# Changing an antibody Fv against a DUF433 protein

The target is a DUF433 domain-containing protein from Cyanobacteriota: MTMKELEKKLLALTPSEKSQAIQLLVESLSNTWQGIEKTQGVCGGDARIAKTRIPIWSLVNYRIMGANDVRILQEFPHLSAADLANAWAYAEAHPEEIQAAIARNEEP

The starting antibody Fv, with heavy and light chains each numbered sequentially, is: VH: QVQLVQSGAEVKKPGASVKVSCKAFGYTFLFHDIHWVRQAPGQGLEWVGWINTESGRTNYAQKFQGRVTMTRDTSISTAYMELSRLRSDDTAVYYCARDSGDIWSFDIWGQGTMVTVSS VL: DIQMTQSPSSVSASVGDRVTIACRASESIDLDLNWYQQRPGKAPQLLIYAADNLESGVPSRFSGSGSGTDFTLTINSLQPEDFATYYCQQLYGDIATFGGGTKLEIK

Modelled complex:
């Protein structure tokens, strides 16, 4: 299919269909991570456990200070073990991002 | 017992400053942020600001910007709110509240500190 | 800025009654709505989080509902200890906004 054919088909969509197509394309290009969100204005835009104010960089710091998963889940009783597992998987996949976030959040 | 214990009542003259403390017990202080909320006599709840206990970062309601300073001392698990250039309409009970982190709510509140500003 | 409007400002009811308190946000806040109970002379206490979840230890006669802009707190079979002021709140990021409150008077 040529780009002209694609353009014609996209422009013929109803406003509702165009909105759905935009959402689909955003999702296909998104590198969304299971159970992790980034939102402007929440935790400074840093990666966090979805639906919480717990940034991934804080969890990494808690682990560095010696907290294990059991302790963290006791302190945050509405978190699941899966939430925490997703956070650790994200941290392992993005080590430079997390280290930069830690550095940005250190006091001068 | 998880609790927040605040400093005692204060009586101040207009133009002075007040510093209220909020000591955390029974939980890891660095895991949870602290908010400050005030309530004038017979009035509703008014958010004053927030401090990240881990980093020390703050955010204040616009109404208080330039007059409020929030700090914490992690070694004694204590948050502070200082309000300067006091006016009579600053007379209120000042509460600290723990941010749950996991459910986006204030799950633990201090007992409140009455601050009276009168000539 | 989001405005939170509660209604009514006060309500008078008898023990055993069903009471409904409304909260309206000036724009959609999805499910980011909490309810607090404040008894006379006491600090507020968390009652409901995320619109409809009861906090631990809250009696089952309390319930929340709603999403978007319109939310309700319902008390079934009102008890004497429910005499208090109720506040809705949005907490998003590090900013909180409270409704004006609803004073519940028994009788």

All structures and binding effects described here are computed predictions, not measurements.

Mutant 1. With heavy F31W/light L31D in place, predicted binding rises. At heavy 31, in CDR-H1, tryptophan keeps phenylalanine's contacts with target Y62, E75 and F76 and also reaches A67, R71 and I72. Next door, heavy H32 gains a hydrogen bond to target E75. Light 31 makes no lasting contact in either form, so the larger ring is the likelier cause, though neither change is tested alone. This mutant becomes the reference, the design that further changes build on.

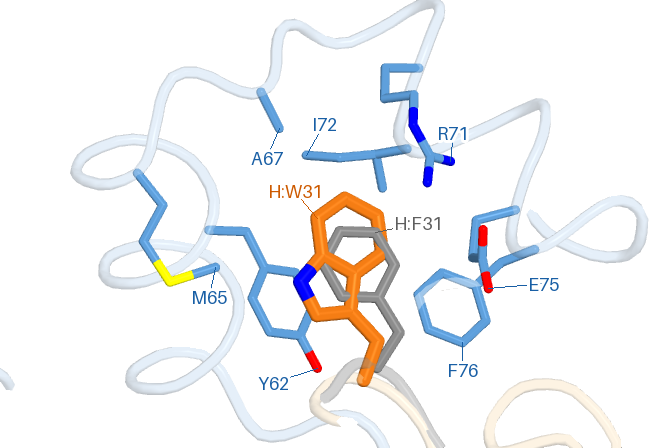
Heavy F31W, with the old side chain in gray, the new one in orange, and target residues including Y62, R71, E75 and F76 in blue. Here and below, any dashes link polar atoms that lie close in one sampled model; the discussion ignores those that don't recur across predictions.

Mutant 2. When you put heavy W31Y/W104D into the binder, predicted affinity holds about level. Tyrosine gives up the contacts with target A67, R71 and I72. In CDR-H3, heavy 104 stops touching target V42, K51 and T52 and forms a salt bridge with R53, while heavy D99 loses its own bridge to that arginine. New contacts from light L91 and D94 may help offset the losses. The reference stays.

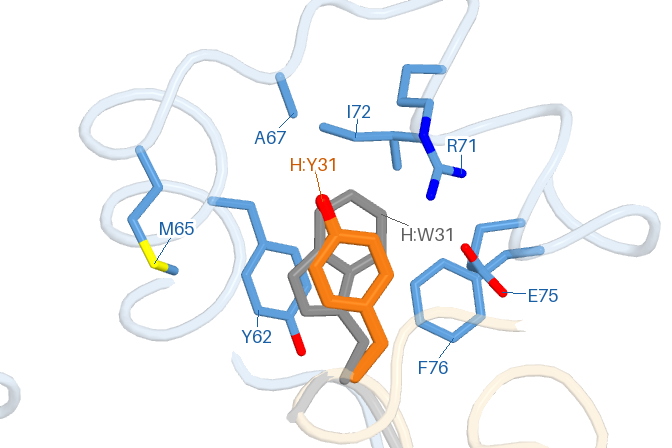
Heavy W31Y among target Y62, A67, R71, I72, E75 and F76.

Mutant 3. Grafting heavy W31I/R98Q onto the reference sharply loosens its modelled grip. Isoleucine reaches only target Y62, E75 and F76, and its branched shape may suit those aromatic neighbours less well than a flat ring. Heavy R98 only grazes target E75, but glutamine removes both that contact and a positive charge near the acid. Either change could be responsible, and neither is kept.

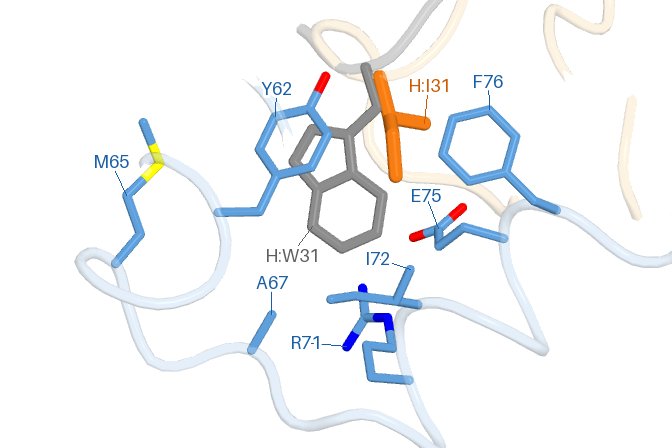
Heavy W31I beside target Y62, M65, E75 and F76.

Mutant 4. With heavy S100D/I103V in CDR-H3, computed binding falls. Heavy 100 still just brushes target F76, and heavy 103 still rests against target H78, so the contacts do not explain the drop. A carboxylate may be costly to hold near phenylalanine's nonpolar ring, but that is conjecture. The reference is unchanged.

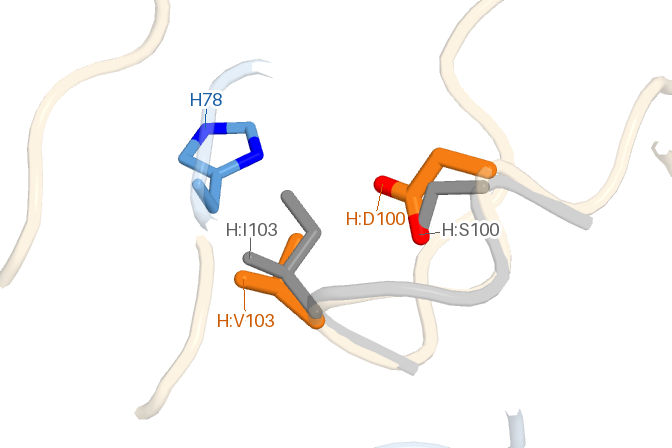
Heavy S100D/I103V shown with target H78.

Mutant 5. Put heavy H32Y/I103T into the binder and its expected affinity falls. Tyrosine keeps histidine's contacts with target E75 and F76 and adds a hydrogen bond to the E75 backbone. Threonine, though more polar than isoleucine, still lies against target H78. No lost contact accounts for the result, and the extra hydrogen bond is no guarantee of a gain. Both changes are dropped.

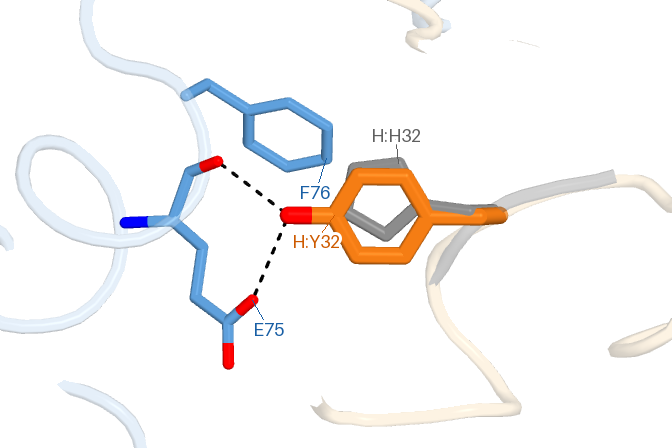
Heavy H32Y next to target E75 and F76.

Mutant 6. Grafting heavy W31F/S100L onto the reference improves its predicted grip. The restored phenylalanine covers less of the target than tryptophan, but its backbone now hydrogen-bonds to target Y62. Where serine at heavy 100 only skims target F76, leucine settles against P77, a nonpolar pairing that plausibly drives the gain. Nearby, target R53 trades a hydrogen bond with the light G93 backbone for one with the heavy I103 backbone. This is the new reference, carrying heavy S100L and light L31D.

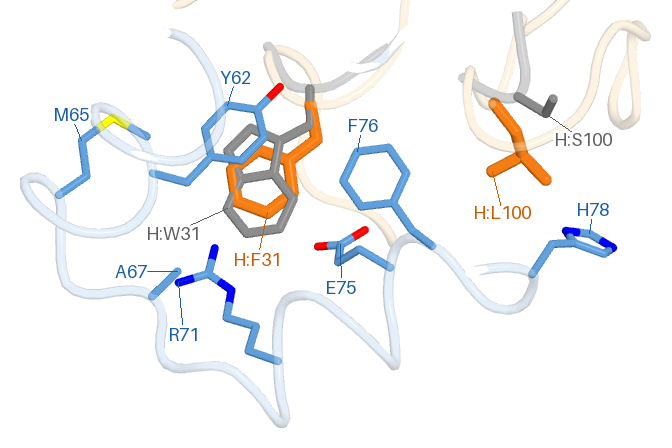
Heavy W31F/S100L with target Y62, E75, F76 and H78.

Mutant 7. With heavy Y27I/light G93E in place, predicted binding falls steeply. Heavy 27 hardly reaches target E75 in either form. In CDR-L3, glutamate leans on target G41, replacing glycine's faint contacts with G41, V42 and R53. Heavy I103 and W104 lose their hydrogen bonds to target R53 and K51, although other polar contacts appear. The glutamate may disturb neighbouring CDR-H3, or the tyrosine may be needed to support CDR-H1. The reference stands.

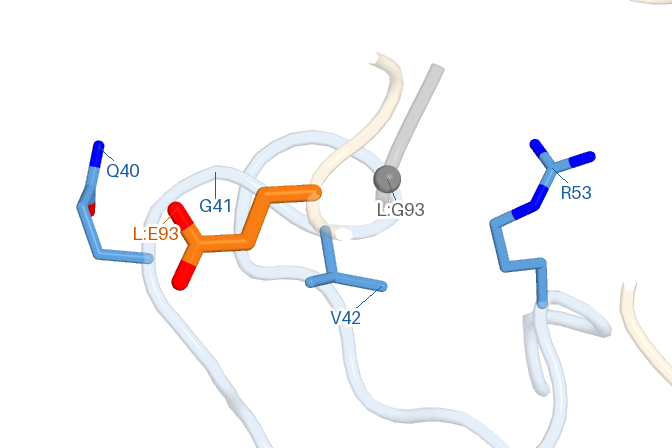
Light G93E near target Q40, G41, V42 and R53.

Mutant 8. When you put heavy S55Y/I103H into the binder, computed affinity drops a long way. Serine at heavy 55, in CDR-H2, touches only target N105, while tyrosine adds W57, E106 and a hydrogen bond to N61. Histidine at heavy 103 engages target K51 in place of H78 and R53, and heavy D99 loses its salt bridge to R53. The disturbance around CDR-H3 seems to outweigh the added contacts, and neither change is carried forward.

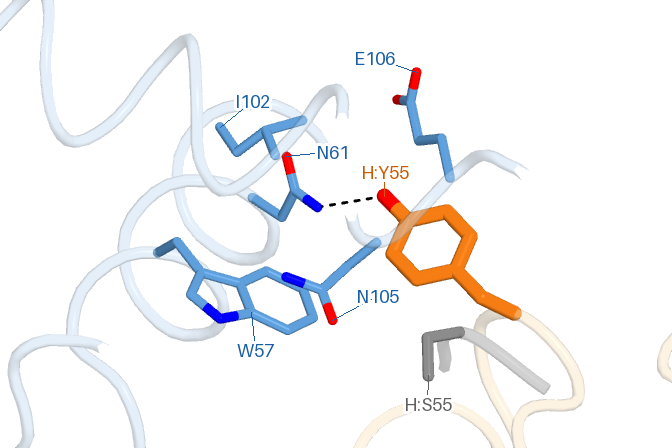
Heavy S55Y among target W57, N61, N105 and E106.

Mutant 9. Adding heavy R57N/S105R to the reference greatly weakens its modelled hold. Asparagine turns a glancing contact with target N105 into a hydrogen bond. Heavy 105, which as serine lies at the edge of target R53, now grazes H78. The salt bridge from heavy D99 to target R53 disappears, as does the contact of heavy L100 with target P77. A bulky positive residue so near the target's arginine may unsettle the loop. The mutant is set aside.

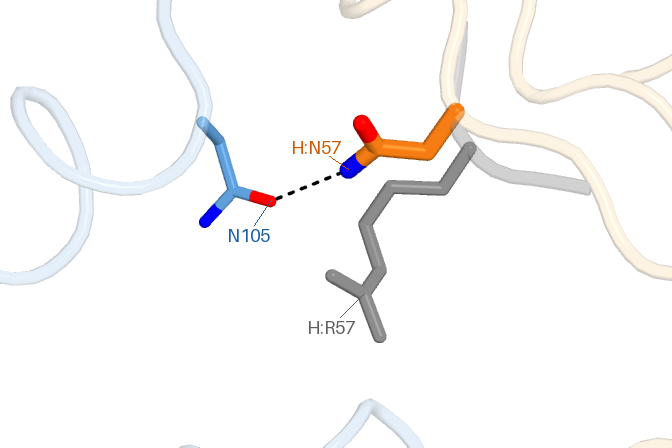
Heavy R57N beside target N105.

Mutant 10. With heavy E54Y/light G93N in place, binding is predicted to fall. Glutamate at heavy 54 hydrogen-bonds to both S58 and N61 on a target helix. Tyrosine stays against target W57 but keeps only the N61 bond, suggesting that a carboxylate serves this polar pair better. Asparagine at light 93 meets target G41, and heavy I103 again loses its backbone bond to target R53, so the cost may be shared. The reference remains.

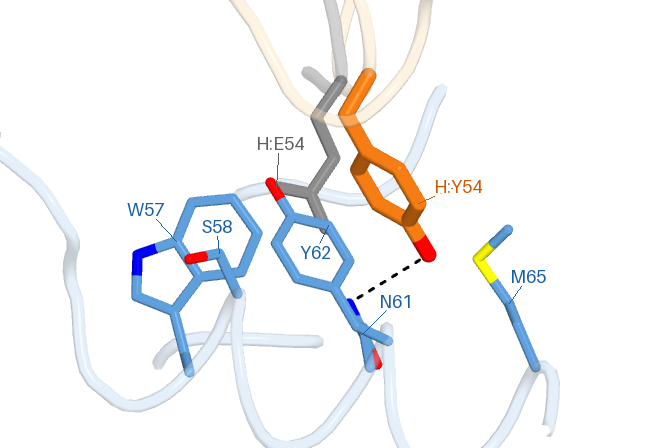
Heavy E54Y with target W57, S58, N61 and Y62.

Mutant 11. Put heavy F31L/W104Q into the binder and predicted affinity falls. Leucine still touches target Y62, E75 and F76 but lacks the backbone hydrogen bond to Y62. Glutamine preserves tryptophan's bond to the target K51 backbone while giving up its packing against V42 and K51. Heavy D99 also loses its salt bridge. Removing two aromatic side chains probably leaves a looser fit, and neither change is kept.

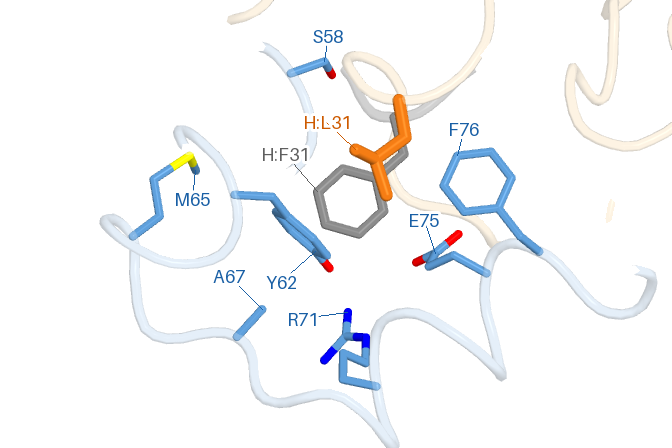
Heavy F31L near target Y62, M65, E75 and F76.

Mutant 12. Grafting heavy S55N/light G93P onto the reference tightens its computed grip. Where serine simply rests on target N105, asparagine hydrogen-bonds to that residue's backbone. Nearby heavy R57 gains a bond to the target R104 backbone and lies against N105 and P108. Proline fits against target G41 and V42, which glycine scarcely reaches, and may also stiffen CDR-L3. Their separate contributions are unknown, and both enter the new reference.

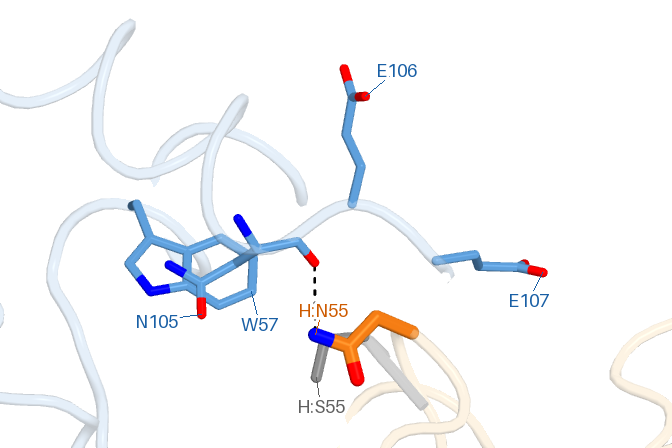
Heavy S55N with target W57, N105, E106 and E107.

Mutant 13. With heavy F31M/D99K in place, modelled binding drops sharply. Methionine keeps the contacts with target Y62, E75 and F76, but the backbone bond to Y62 goes. Lysine at heavy 99 abolishes the salt bridge to target R53 and finds no stable partner, while heavy I103 and W104 lose their hydrogen bonds. Reversing a charge beside an arginine is the likelier culprit, though it is not isolated here. The reference stays.

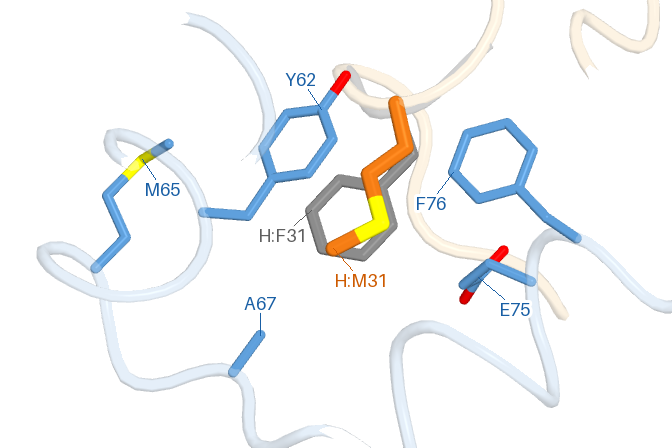
Heavy F31M among target Y62, M65, A67, E75 and F76.

Mutant 14. When you put heavy D99G/light P93V into the binder, expected affinity falls steeply. Glycine removes the bridge to target R53 without adding a positive charge, and heavy L100 slips off target P77. Valine keeps proline's contact with target G41 but not V42. Light D94 forms its own salt bridge to target R53 without rescuing the mutant, which hints that the acid's placement matters. Both changes are discarded.

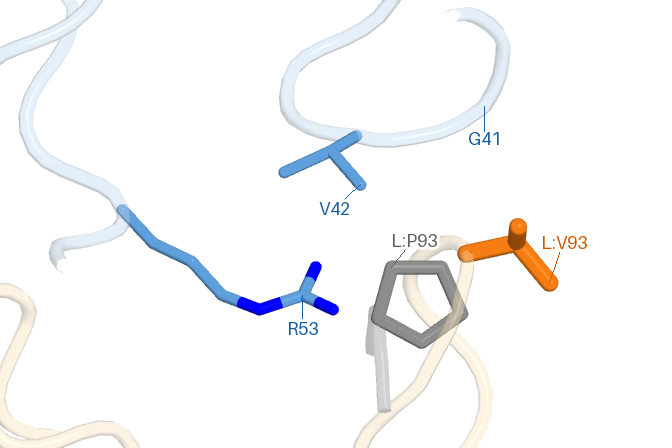
Light P93V beside target G41, V42 and R53.

Mutant 15. Grafting heavy H32M/light P93Q onto the reference greatly loosens its predicted grip. Histidine lies against target E75 and F76 and bonds to the E75 backbone, whereas methionine holds no lasting contact. Glutamine only skims target Q40 and G41, giving up proline's closer fit. Two separate patches lose contact together, which may explain the size of the drop. The reference is retained.

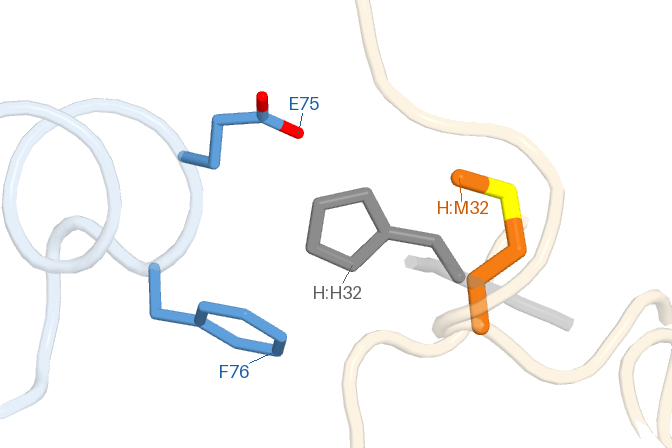
Heavy H32M shown with target E75 and F76.

Mutant 16. With heavy E54L/I103L in place, computed binding falls. Leucine at heavy 54 touches target W57 and N61, but its side chain cannot make glutamate's hydrogen bonds to S58 and N61. At heavy 103, leucine loses both the packing against target H78 and the backbone bond to R53, so shape may matter even between isomers. Neither change is adopted.

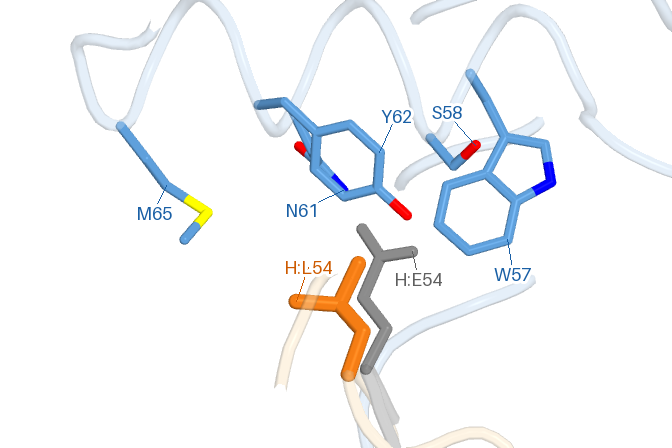
Heavy E54L near target W57, S58, N61 and Y62.

The best design overall is mutant 12, which carries heavy S55N/S100L and light L31D/G93P. It is predicted to bind far better than the starting design, and its interface is modelled with confidence. Its sequence is: VH: QVQLVQSGAEVKKPGASVKVSCKAFGYTFLFHDIHWVRQAPGQGLEWVGWINTENGRTNYAQKFQGRVTMTRDTSISTAYMELSRLRSDDTAVYYCARDLGDIWSFDIWGQGTMVTVSS VL: DIQMTQSPSSVSASVGDRVTIACRASESIDDDLNWYQQRPGKAPQLLIYAADNLESGVPSRFSGSGSGTDFTLTINSLQPEDFATYYCQQLYPDIATFGGGTKLEIK

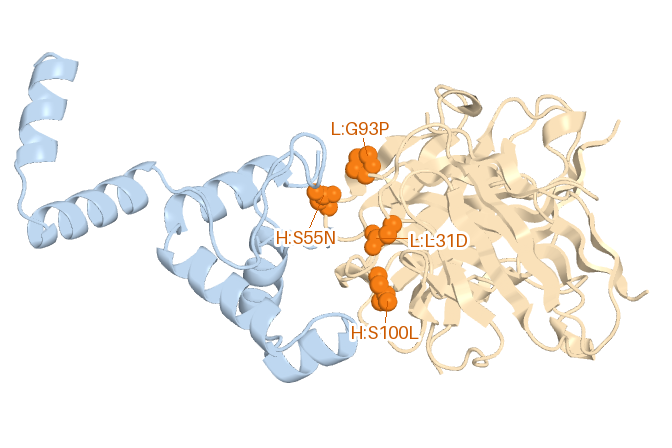
The final complex, with the target in pale blue, the binder in pale orange and the side chains that differ from the start as orange spheres.

The predictions favor a binder that surrounds target R53, using an acid at heavy 99, backbone hydrogen bonds from heavy G101 and I103, and packing from heavy W104 and light L91. Heavy W104D appears tolerated in the one mutant where it takes over the salt bridge. Along target F76 to L79, the favored arrangement has heavy D102 bonding to H78, a nonpolar leucine at heavy 100 against P77, and isoleucine at heavy 103.

Around target Y62, E75 and F76, the models favor an aromatic ring at heavy 31 and histidine at heavy 32, with the unchanged heavy T28 bonding to target R71 and E75. In CDR-H2 they favor polar partners: heavy E54 for target S58 and N61, and heavy N55 and R57 for the target backbone around N105. A compact proline at light 93 suits target G41 and V42.

Because the changes come in pairs, the cautions are inferences too. The predictions argue against removing or reversing the charge at heavy 99, adding arginine at heavy 105, putting a non-aromatic residue at heavy 31, or replacing heavy H32, E54 or I103. They also discourage gaining contacts elsewhere at the expense of those around target R53.